Design review: a nanobody against the ATPase P domain from Spirochaetales

The target is ATPase P from Spirochaetales, and the chain modelled here may be only one domain of it. The binder is a nanobody of 126 residues. Both chains are numbered sequentially from their first residue, so the nanobody numbers do not follow an antibody scheme. The structures and binding effects described here were all computed; none was measured.

Target sequence: MVVSYSEGRIRLRFRELRNPLAAAAAEARIRAVQGVTKVAVKVLTGSILIEFDPEVLPLKKLIELGKKELGVLGLSIDIPGLPQD

Starting nanobody sequence: EVQLVESGGGLVQPGGSLRLSCAASGRTSSIKVMAWFRQAPGQEREFVAGIIVADGFLLYADSVRGRFTNSRDNSKNTLYLQMNSLRAEDTAVYYCAAYVVFRDAGTGRKVSPLYWGQGTLVTVSS

Modelled complex:
Amino acid sequence: MVVSYSEGRIRLRFRELRNPLAAAAAEARIRAVQGVTKVAVKVLTGSILIEFDPEVLPLKKLIELGKKELGVLGLSIDIPGLPQD
Amino acid sequence: EVQLVESGGGLVQPGGSLRLSCAASGRTSSIKVMAWFRQAPGQEREFVAGIIVADGFLLYADSVRGRFTNSRDNSKNTLYLQMNSLRAEDTAVYYCAAYVVFRDAGTGRKVSPLYWGQGTLVTVSS
Repeated sequence: MVVSYSEGRIRLRFRELRNPLAAAAAEARIRAVQGVTKVAVKVLTGSILIEFDPEVLPLKKLIELGKKELGVLGLSIDIPGLPQD
Repeated sequence: EVQLVESGGGLVQPGGSLRLSCAASGRTSSIKVMAWFRQAPGQEREFVAGIIVADGFLLYADSVRGRFTNSRDNSKNTLYLQMNSLRAEDTAVYYCAAYVVFRDAGTGRKVSPLYWGQGTLVTVSS
């Protein structure tokens, strides 16, 4: 679920990220994506904040890579209404 | 429905090494991440090291990076933690943990439980 979006900044929420092991794994995988400049997970709320350089990593590409990278952890990304959908 | 059994804890001098093992059994195909946590007296349980089952991606807490090495034997569902250059502050009960994802048959909902072993004590003492 998308919590907020602005250019170069997106916050998502997943119930699974209230699990500290899932949170640590998700943070590490997303941080490794080229063009991502900051990742922060709030375990208490299950949210992940991603800051990225849209010149390097357009939002559509970030969503595509995020589905792949988080899918291995059982997280499903279904983001209706994003600008590029 | 996942059981985790740790072994390899013990008493060791500062600067020494120790290798922990965690054997997983039961519904092991649903495990997404295996990891080590530790808990010192009077402190909360803290993450140490982990591995993502799908591709072997490794995770380390900053306090152990460069000293501890995580590895996994896929054929045996066994997680290892090699601990080198041990310090007194590494003294703790070490727990194996597994992040599992499956659909609950009764509710049809996706559930993502965290399973724990019973722990193994590591004491670093001069």

The starting design sat on a mostly greasy patch of the target, built from the helical residues Pro20, Leu21, Ala22, Ala24, Ala25, Ala28, Val72 and Leu73, with Asn19, Gly74, Leu75 and Ser76 in loops beside them. Two charged target residues, Glu16 and Arg29, offered salt bridges. Binder Asp55 in CDR2 paired with Arg29, and Lys110 in CDR3 paired with Glu16. Between them, Val33 and Ala35 of CDR1, framework Phe37 and Phe47, and CDR3 Leu114 gathered around Leu21. Ile52, Phe57 and Leu59 of CDR2 covered Ala25, Ala28 and Arg29, while CDR3 Tyr99 reached across Asn19, Leu21, Ala22 and Leu73. Each variant below was compared with the working design, meaning the best design up to that point.

The first variant combined alanine 54 to serine and phenylalanine 57 to threonine, both in CDR2, with leucine 114 to histidine in CDR3. Ala54 had lain against Val72, Phe57 against Ala28 and Arg29, and Leu114 against Pro20 and Leu21. The prediction classed this variant as strongly affinity-reducing, and the working design stayed as it was. The model gave no trustworthy placement for the new side chains. All three substitutions added polarity at a largely nonpolar surface, which may have contributed, though their effects cannot be separated.

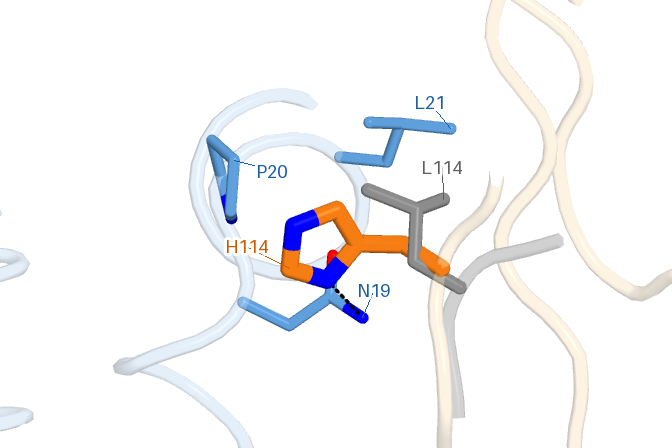
Leucine 114 to histidine, with the old side chain in gray, the new one in orange and target residues Asn19, Pro20 and Leu21 in blue. The close-ups each come from a single predicted structure, whose polar contacts are dashed; the text follows the consensus of the predictions, so the two can differ.

The next variant carried two CDR3 substitutions, tyrosine 99 to phenylalanine and serine 112 to asparagine. Tyr99 had packed against Asn19, Leu21, Ala22 and Leu73 and hydrogen-bonded to the backbone of Leu73; the backbone of Ser112 had bonded to Asn19. The predicted binding change was a decrease, and neither substitution was kept. Asn112 preserved its backbone bond. Phe99 still packed on the patch, touching Leu75 in place of Leu73, but without a hydroxyl it could not make the old hydrogen bond, a plausible part of the loss. The Lys110 salt bridge also disappeared.

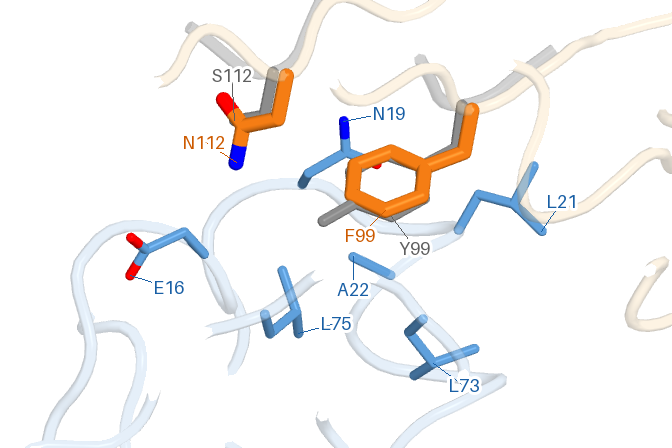
Tyrosine 99 to phenylalanine and serine 112 to asparagine, near target residues Asn19, Leu21, Ala22 and Leu73.

Alanine 54 to leucine in CDR2 was then paired with lysine 110 to tyrosine in CDR3. Ala54 had touched Val72. Lys110 had formed the salt bridge with Glu16 and hydrogen bonds to Ser76 and the backbone of Gly74. Next to the working design, this variant was predicted to bind the target worse, so both original residues remained. Leu54 still met Val72, but Tyr110 held no steady contact. Tyrosine has no positive charge to offer Glu16, which probably mattered, although the pair was not tested apart.

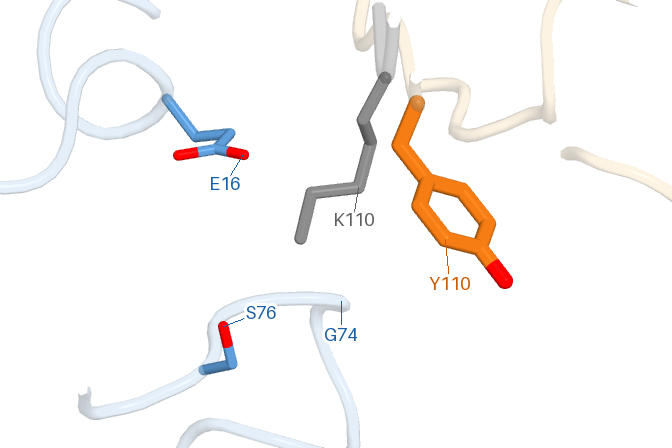
Lysine 110 to tyrosine, beside target residues Glu16, Gly74 and Ser76.

Another variant joined valine 33 to leucine in CDR1 with isoleucine 52 to asparagine and alanine 54 to methionine in CDR2. Val33 had contacted Leu21, Ile52 had covered Ala25, Arg29 and Leu73, and Ala54 had met Val72. Modeling suggested that the binder lost a large share of its affinity for the target, and the working design was unchanged. No reliable placement emerged, so contacts cannot explain the drop. Polar asparagine replacing a greasy residue may have been one factor among the three.

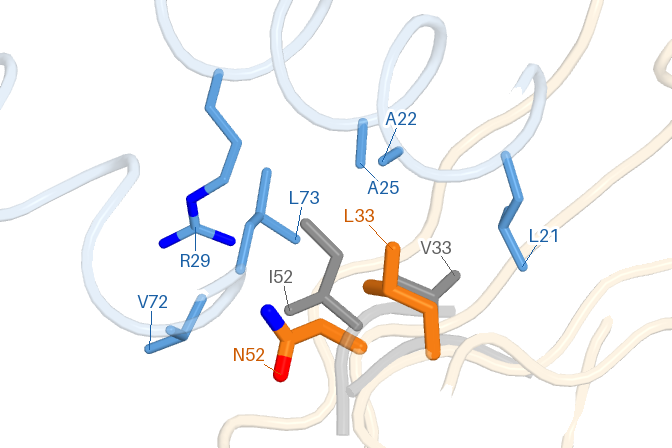
Valine 33 to leucine and isoleucine 52 to asparagine, among target residues Leu21, Ala25, Arg29 and Leu73.

The same region was revisited with valine 33 to glycine, isoleucine 52 to leucine and, in CDR3, leucine 114 to methionine. The original residues had the contacts already described with Leu21, with Ala25, Arg29 and Leu73, and with Pro20 and Leu21. Our calculations indicated that the trio strongly disfavored complex formation with the target, and it was set aside. Gly33, having no side chain, only grazed Leu21. Leu52 no longer touched Arg29, and Met114 exchanged Pro20 for Asn19. The Lys110 salt bridge was lost too. Thinner packing is a likely contributor, but no single substitution can be blamed.

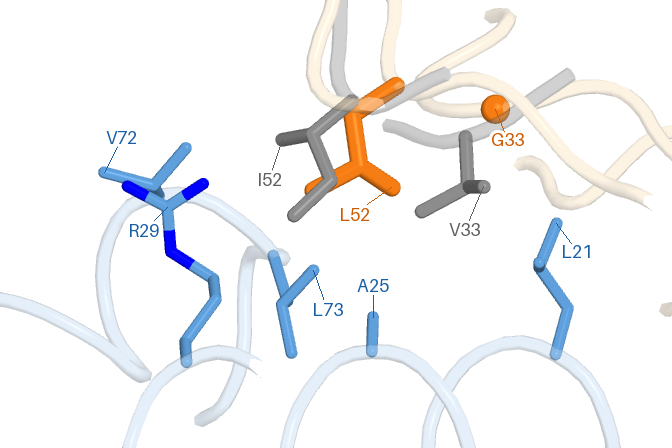
Valine 33 to glycine and isoleucine 52 to leucine, near target residues Leu21, Ala25, Arg29 and Leu73.

Isoleucine 52 to valine was tested alone. Ile52, in CDR2, had packed against Ala25, Arg29 and Leu73. The substitution was classed by prediction as affinity-enhancing, and Val52 entered the working design. The smaller side chain kept only its contact with Leu73. The contacts listed therefore do not account for the gain; they show only that a slimmer greasy residue was acceptable here.

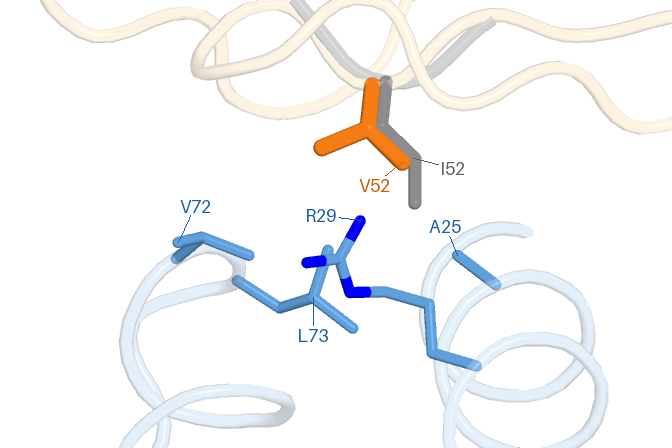
Isoleucine 52 to valine, beside target residues Ala25, Arg29, Val72 and Leu73.

Valine 33 to alanine in CDR1 was also tested alone, at a position resting on Leu21. The predicted binding change was essentially none, and valine was retained. Ala33 still packed against Leu21, although framework Phe47 lost its own contact there. Alanine is smaller but still nonpolar, which may be why the exchange cost so little.

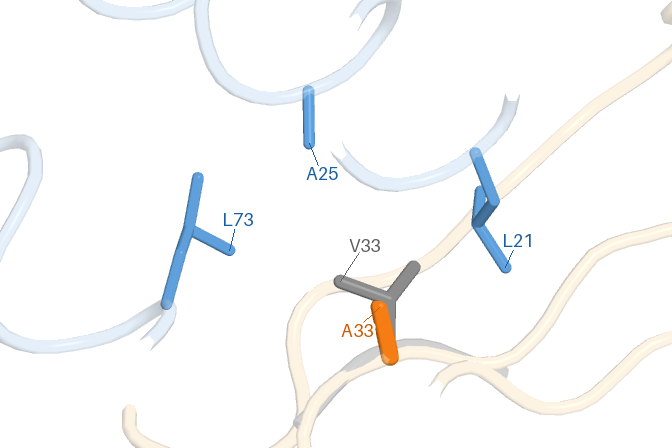
Valine 33 to alanine, near target residues Leu21, Ala25 and Leu73.

Three loops changed together in the next variant: lysine 32 to valine in CDR1, phenylalanine 57 to glutamine in CDR2 and valine 101 to isoleucine in CDR3. Lys32 had lain along Leu73, Phe57 had packed on Ala28 and Arg29, and Val101 had made only slight contact with Leu73. Next to the working design, the variant was predicted to bind the target far worse, and nothing was carried forward. Val32 kept Leu73 and Ile101 reached Gly74, while Gln57 hydrogen-bonded to Arg29 but no longer covered Ala28. Losing an aromatic ring over that alanine may have hurt, but contacts by Ala54, Tyr99 and Ser112 vanished as well.

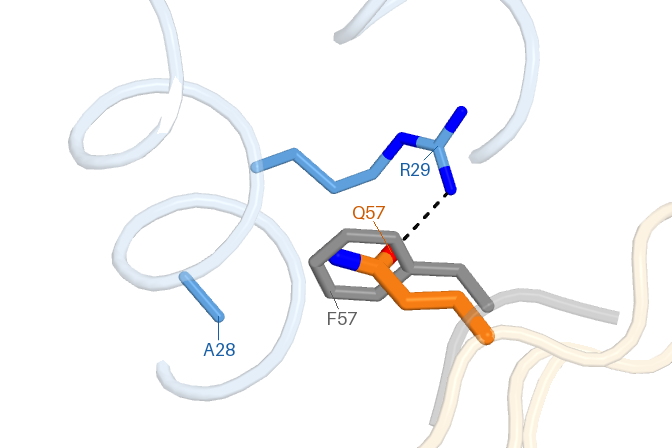
Phenylalanine 57 to glutamine, beside target residues Ala28 and Arg29.

Leucine 59 to phenylalanine in CDR2 was combined with valine 101 to phenylalanine in CDR3. Leu59 had touched Ala25 and Ala28, and Val101 had barely met Leu73. Modeling suggested that the binder gained affinity for the target, and both phenylalanines joined the working design. Phe59 spread over Ala24, Ala25 and Ala28, and Phe101 packed on Glu16 and Gly74. The larger nonpolar surface probably helped, even though Lys32, Phe47 and Lys110 each gave up a contact. The share owed to each phenylalanine is unknown.

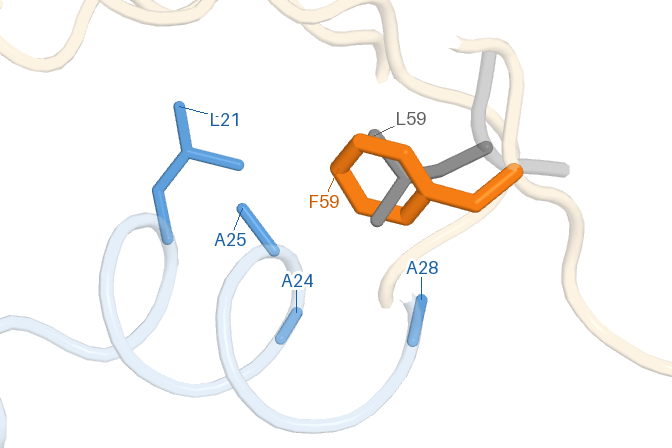
Leucine 59 to phenylalanine, over target residues Ala24, Ala25 and Ala28.

Phenylalanine 59 to proline was next joined by two CDR3 substitutions, alanine 98 to valine and tyrosine 99 to phenylalanine. Phe59 had covered the three alanines, Ala98 had brushed Leu21, and Tyr99 had its usual packing and hydrogen bond. Our calculations indicated that this combination strongly disfavored complex formation with the target, and the working design stood. The new side chains had no dependable placement. Proline is rigid and lacks an aromatic ring, so it was a doubtful substitute at 59, but the trio does not isolate it.

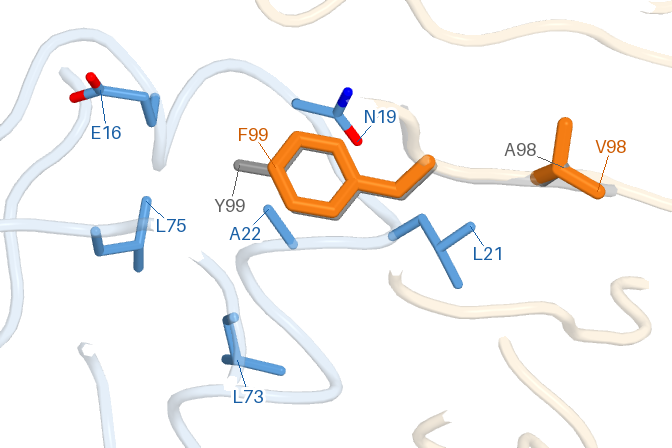
Alanine 98 to valine and tyrosine 99 to phenylalanine, near target residues Leu21, Ala22 and Leu73.

Valine 100 to threonine was a single CDR3 substitution at a position with no steady target contact. It was predicted to be affinity-reducing, and valine stayed. Thr100 made no steady contact either, so the interface offers no explanation. An effect within the loop itself is possible but was not shown.

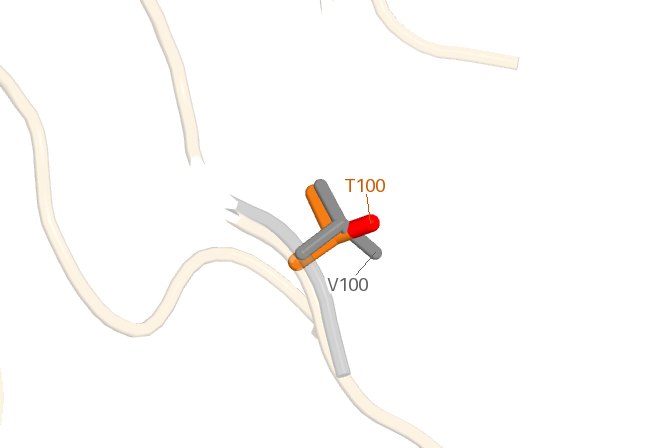
Valine 100 to threonine, where no target residue lies close enough to be drawn.

Valine 33 to alanine returned, this time with aspartate 104 to leucine and proline 113 to serine in CDR3. Val33 now touched Leu21 and Ala25, Asp104 had no steady contact, and Pro113 only skimmed Asn19. The predicted binding change was an increase, and all three substitutions were carried forward. Ala33 kept Leu21, Leu104 remained without steady contact, and the backbone of Ser113 bonded to Asn19, replacing the bond from Ser112. Phe37 and Phe47 also gained contacts with Pro20 and Ala24. Since alanine 33 alone had been neutral in the earlier background, the gain may lie with the other two or with the combination.

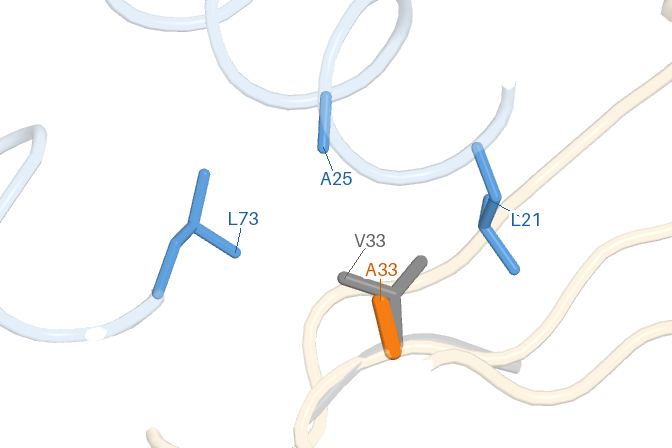
Valine 33 to alanine in the combined variant, near target residues Leu21, Ala25 and Leu73.

Phenylalanine 57 to tryptophan in CDR2 was paired with tyrosine 99 to phenylalanine in CDR3. Phe57 had packed on Ala28 and Arg29; Tyr99 had its four packing contacts and the hydrogen bond to Leu73. Next to the working design, the pair was predicted to bind the target far worse, and it was dropped. Both new residues kept the old packing, but Phe99 again lacked the hydrogen bond. That loss is a reasonable partial explanation. Contacts by Ala54 and Ser113 also went, and the bulk of tryptophan cannot be excluded.

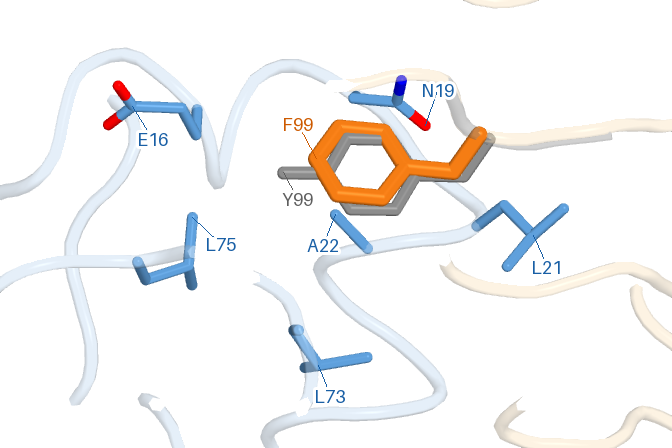
Tyrosine 99 to phenylalanine, beside target residues Asn19, Leu21, Ala22 and Leu73.

The two newer phenylalanines were then changed: phenylalanine 59 to tyrosine in CDR2 and phenylalanine 101 to threonine in CDR3. Phe59 had covered Ala24, Ala25 and Ala28, and Phe101 had packed on Glu16 and Gly74. Modeling suggested that the binder lost much of its affinity for the target, so both phenylalanines stayed. Tyr59 touched the same alanines, whereas small, polar Thr101 only grazed Leu73. Lost packing at 101 may therefore have contributed, alongside the loss of the Lys110 salt bridge.

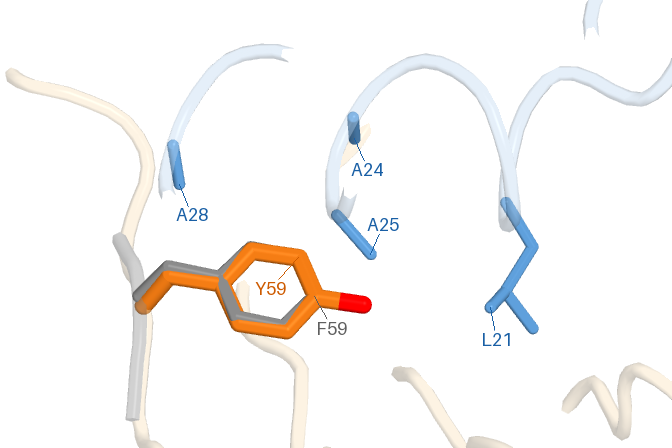
Phenylalanine 59 to tyrosine, over target residues Ala24, Ala25 and Ala28.

Lysine 32 to leucine, in CDR1, was tested alone. Lys32 now made only faint contact with Val72 and Leu73. Our calculations indicated that the substitution was roughly neutral toward complex formation with the target, and lysine was kept. Leu32 packed more firmly on Leu73, and Val52 gained Val72. Any benefit from that nonpolar contact was evidently small in the prediction.

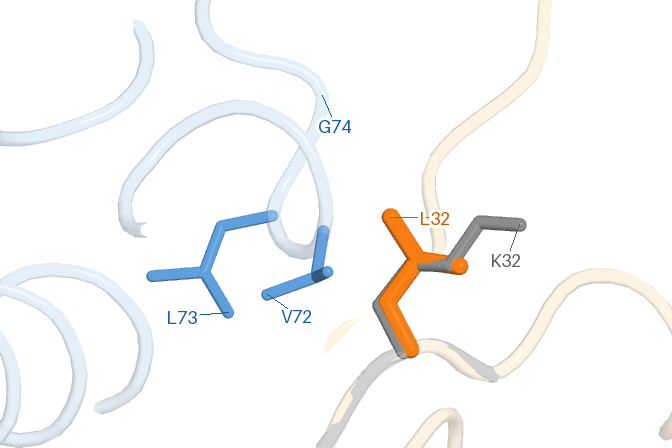
Lysine 32 to leucine, near target residues Val72, Leu73 and Gly74.

Valine 52 to alanine in CDR2 was combined with tyrosine 99 to tryptophan and phenylalanine 101 to leucine in CDR3. Val52 had rested on Leu73, Tyr99 had its packing and hydrogen bond, and Phe101 had met Glu16 and Gly74. The combination was classed by prediction as affinity-reducing, and none of it was retained. Ala52 barely reached Leu73, and Leu101 held both of its contacts. Trp99 stayed aromatic and gained Leu75, but lost Asn19 and the hydrogen bond to Leu73. Less packing at 52 and the missing bond at 99 are both plausible causes.

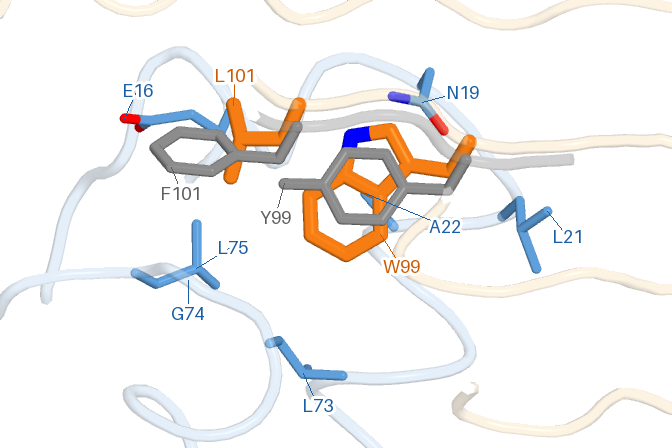
Tyrosine 99 to tryptophan and phenylalanine 101 to leucine, among target residues Glu16, Leu21, Leu73 and Leu75.

Lysine 32 to arginine and methionine 34 to tryptophan, both in CDR1, were joined by valine 52 to leucine in CDR2. Lys32 and Met34 had made only marginal contacts, with Val72 and Leu73 and with Leu21 respectively, while Val52 packed on Leu73. The predicted binding change was a decrease, and the working design did not change. Arg32 and Trp34 stayed marginal. Leu52 touched more of the target, adding Ala25 and Arg29, yet this brought no predicted benefit. Ala54, Phe101 and Ser113 lost contacts elsewhere, and the cause remains unresolved.

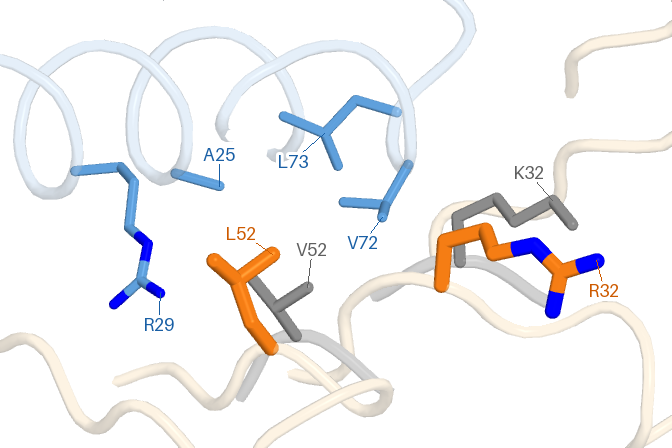
Lysine 32 to arginine and valine 52 to leucine, near target residues Ala25, Arg29, Val72 and Leu73.

Arginine 103 to threonine was a single CDR3 substitution at a position that only brushed Ser76. Next to the working design, the variant was predicted to bind the target about equally well, and arginine was kept. Thr103 had no steady contact, as might be expected of a shorter side chain. The Lys110 salt bridge was also missing from this model, so its absence did not by itself guarantee a poorer prediction.

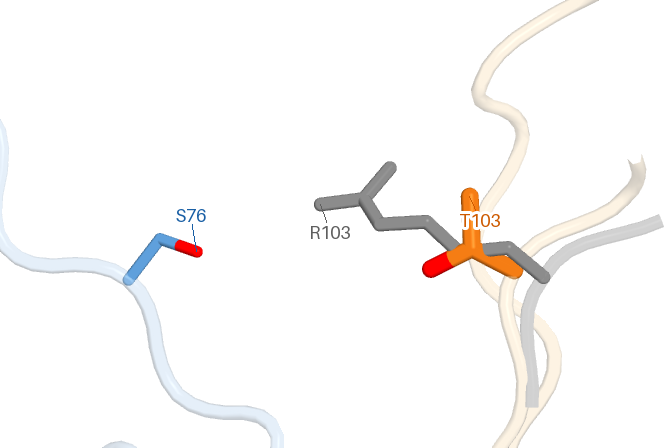
Arginine 103 to threonine, beside target residue Ser76.

Phenylalanine 59 to proline in CDR2 came back with lysine 110 to serine in CDR3. Phe59 had covered Ala24, Ala25 and Ala28, and Lys110 had paired with Glu16. Modeling suggested that the binder lost a great deal of affinity for the target, and both original residues stayed. Pro59 reached only Ala28, and uncharged Ser110 scarcely met Glu16. Reduced nonpolar cover and the missing charge both fit the result, but their shares are unknown.

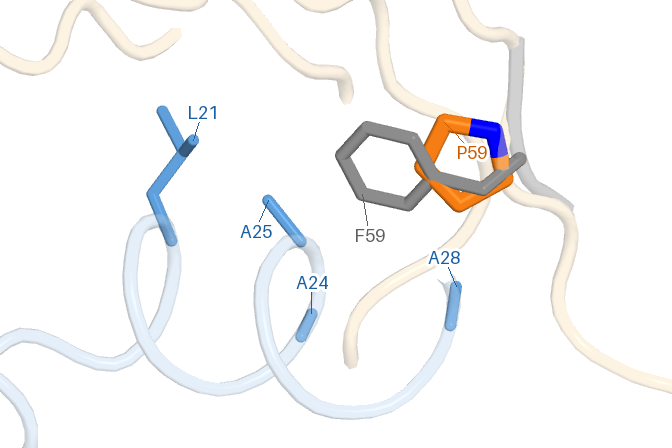
Phenylalanine 59 to proline, near target residues Ala24, Ala25 and Ala28.

The best design overall was the one carrying valine 52, phenylalanine 59, phenylalanine 101, alanine 33, leucine 104 and serine 113. It was predicted to bind far better than the starting nanobody, and its modelled interface was confident.

Final nanobody sequence: EVQLVESGGGLVQPGGSLRLSCAASGRTSSIKAMAWFRQAPGQEREFVAGIVVADGFLFYADSVRGRFTNSRDNSKNTLYLQMNSLRAEDTAVYYCAAYVFFRLAGTGRKVSSLYWGQGTLVTVSS

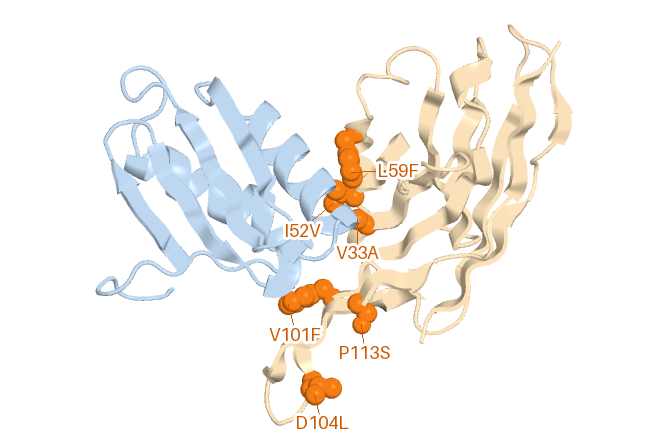
The whole final complex, with the target in pale blue, the binder in pale orange and the side chains that differ from the start as orange spheres.

Taken together, the predictions favor a binder that covers the greasy helical patch closely and meets the polar rim at a few chosen points. At 99 they favor tyrosine, which both packs and hydrogen-bonds to the backbone of Leu73. Phenylalanine and tryptophan lacked that bond in every model that could be read, and every variant carrying them fared worse, though always with other substitutions. At 59, phenylalanine suits the alanine surface, while both variants with proline did far worse. At 101, phenylalanine is the favored choice; threonine lost its packing, and leucine kept it but appeared in a weaker combination.

At 52, valine is the best supported choice, because its gain came from a single substitution. Asparagine, alanine and leucine all appeared in poorer combinations, so more contact at this position is not a reliable goal. At 33, a small nonpolar residue is enough: alanine matched valine when tested alone, whereas glycine and leucine appeared only in much weaker variants. Phenylalanine 57, alanine 54 and leucine 114 are also best left in place, since every variant that changed them did worse, though never on its own.

Of the charged contacts, Asp55 facing Arg29 was never varied and is sensibly kept. Lysine 110 facing Glu16 is favored over tyrosine or serine, with the caution that its salt bridge came and went between models. A backbone bond to Asn19 from 112 or 113 is a useful feature, not a proven requirement. Positions 32 and 103 leave some freedom, as leucine and threonine there were each roughly neutral alone. Position 100 is a warning: valine is preferred even without steady contact, so residues outside the interface should not be assumed free to change. Above all, the predictions advise against polar replacements on the greasy patch and against giving up aromatic cover at 57, 59 and 99.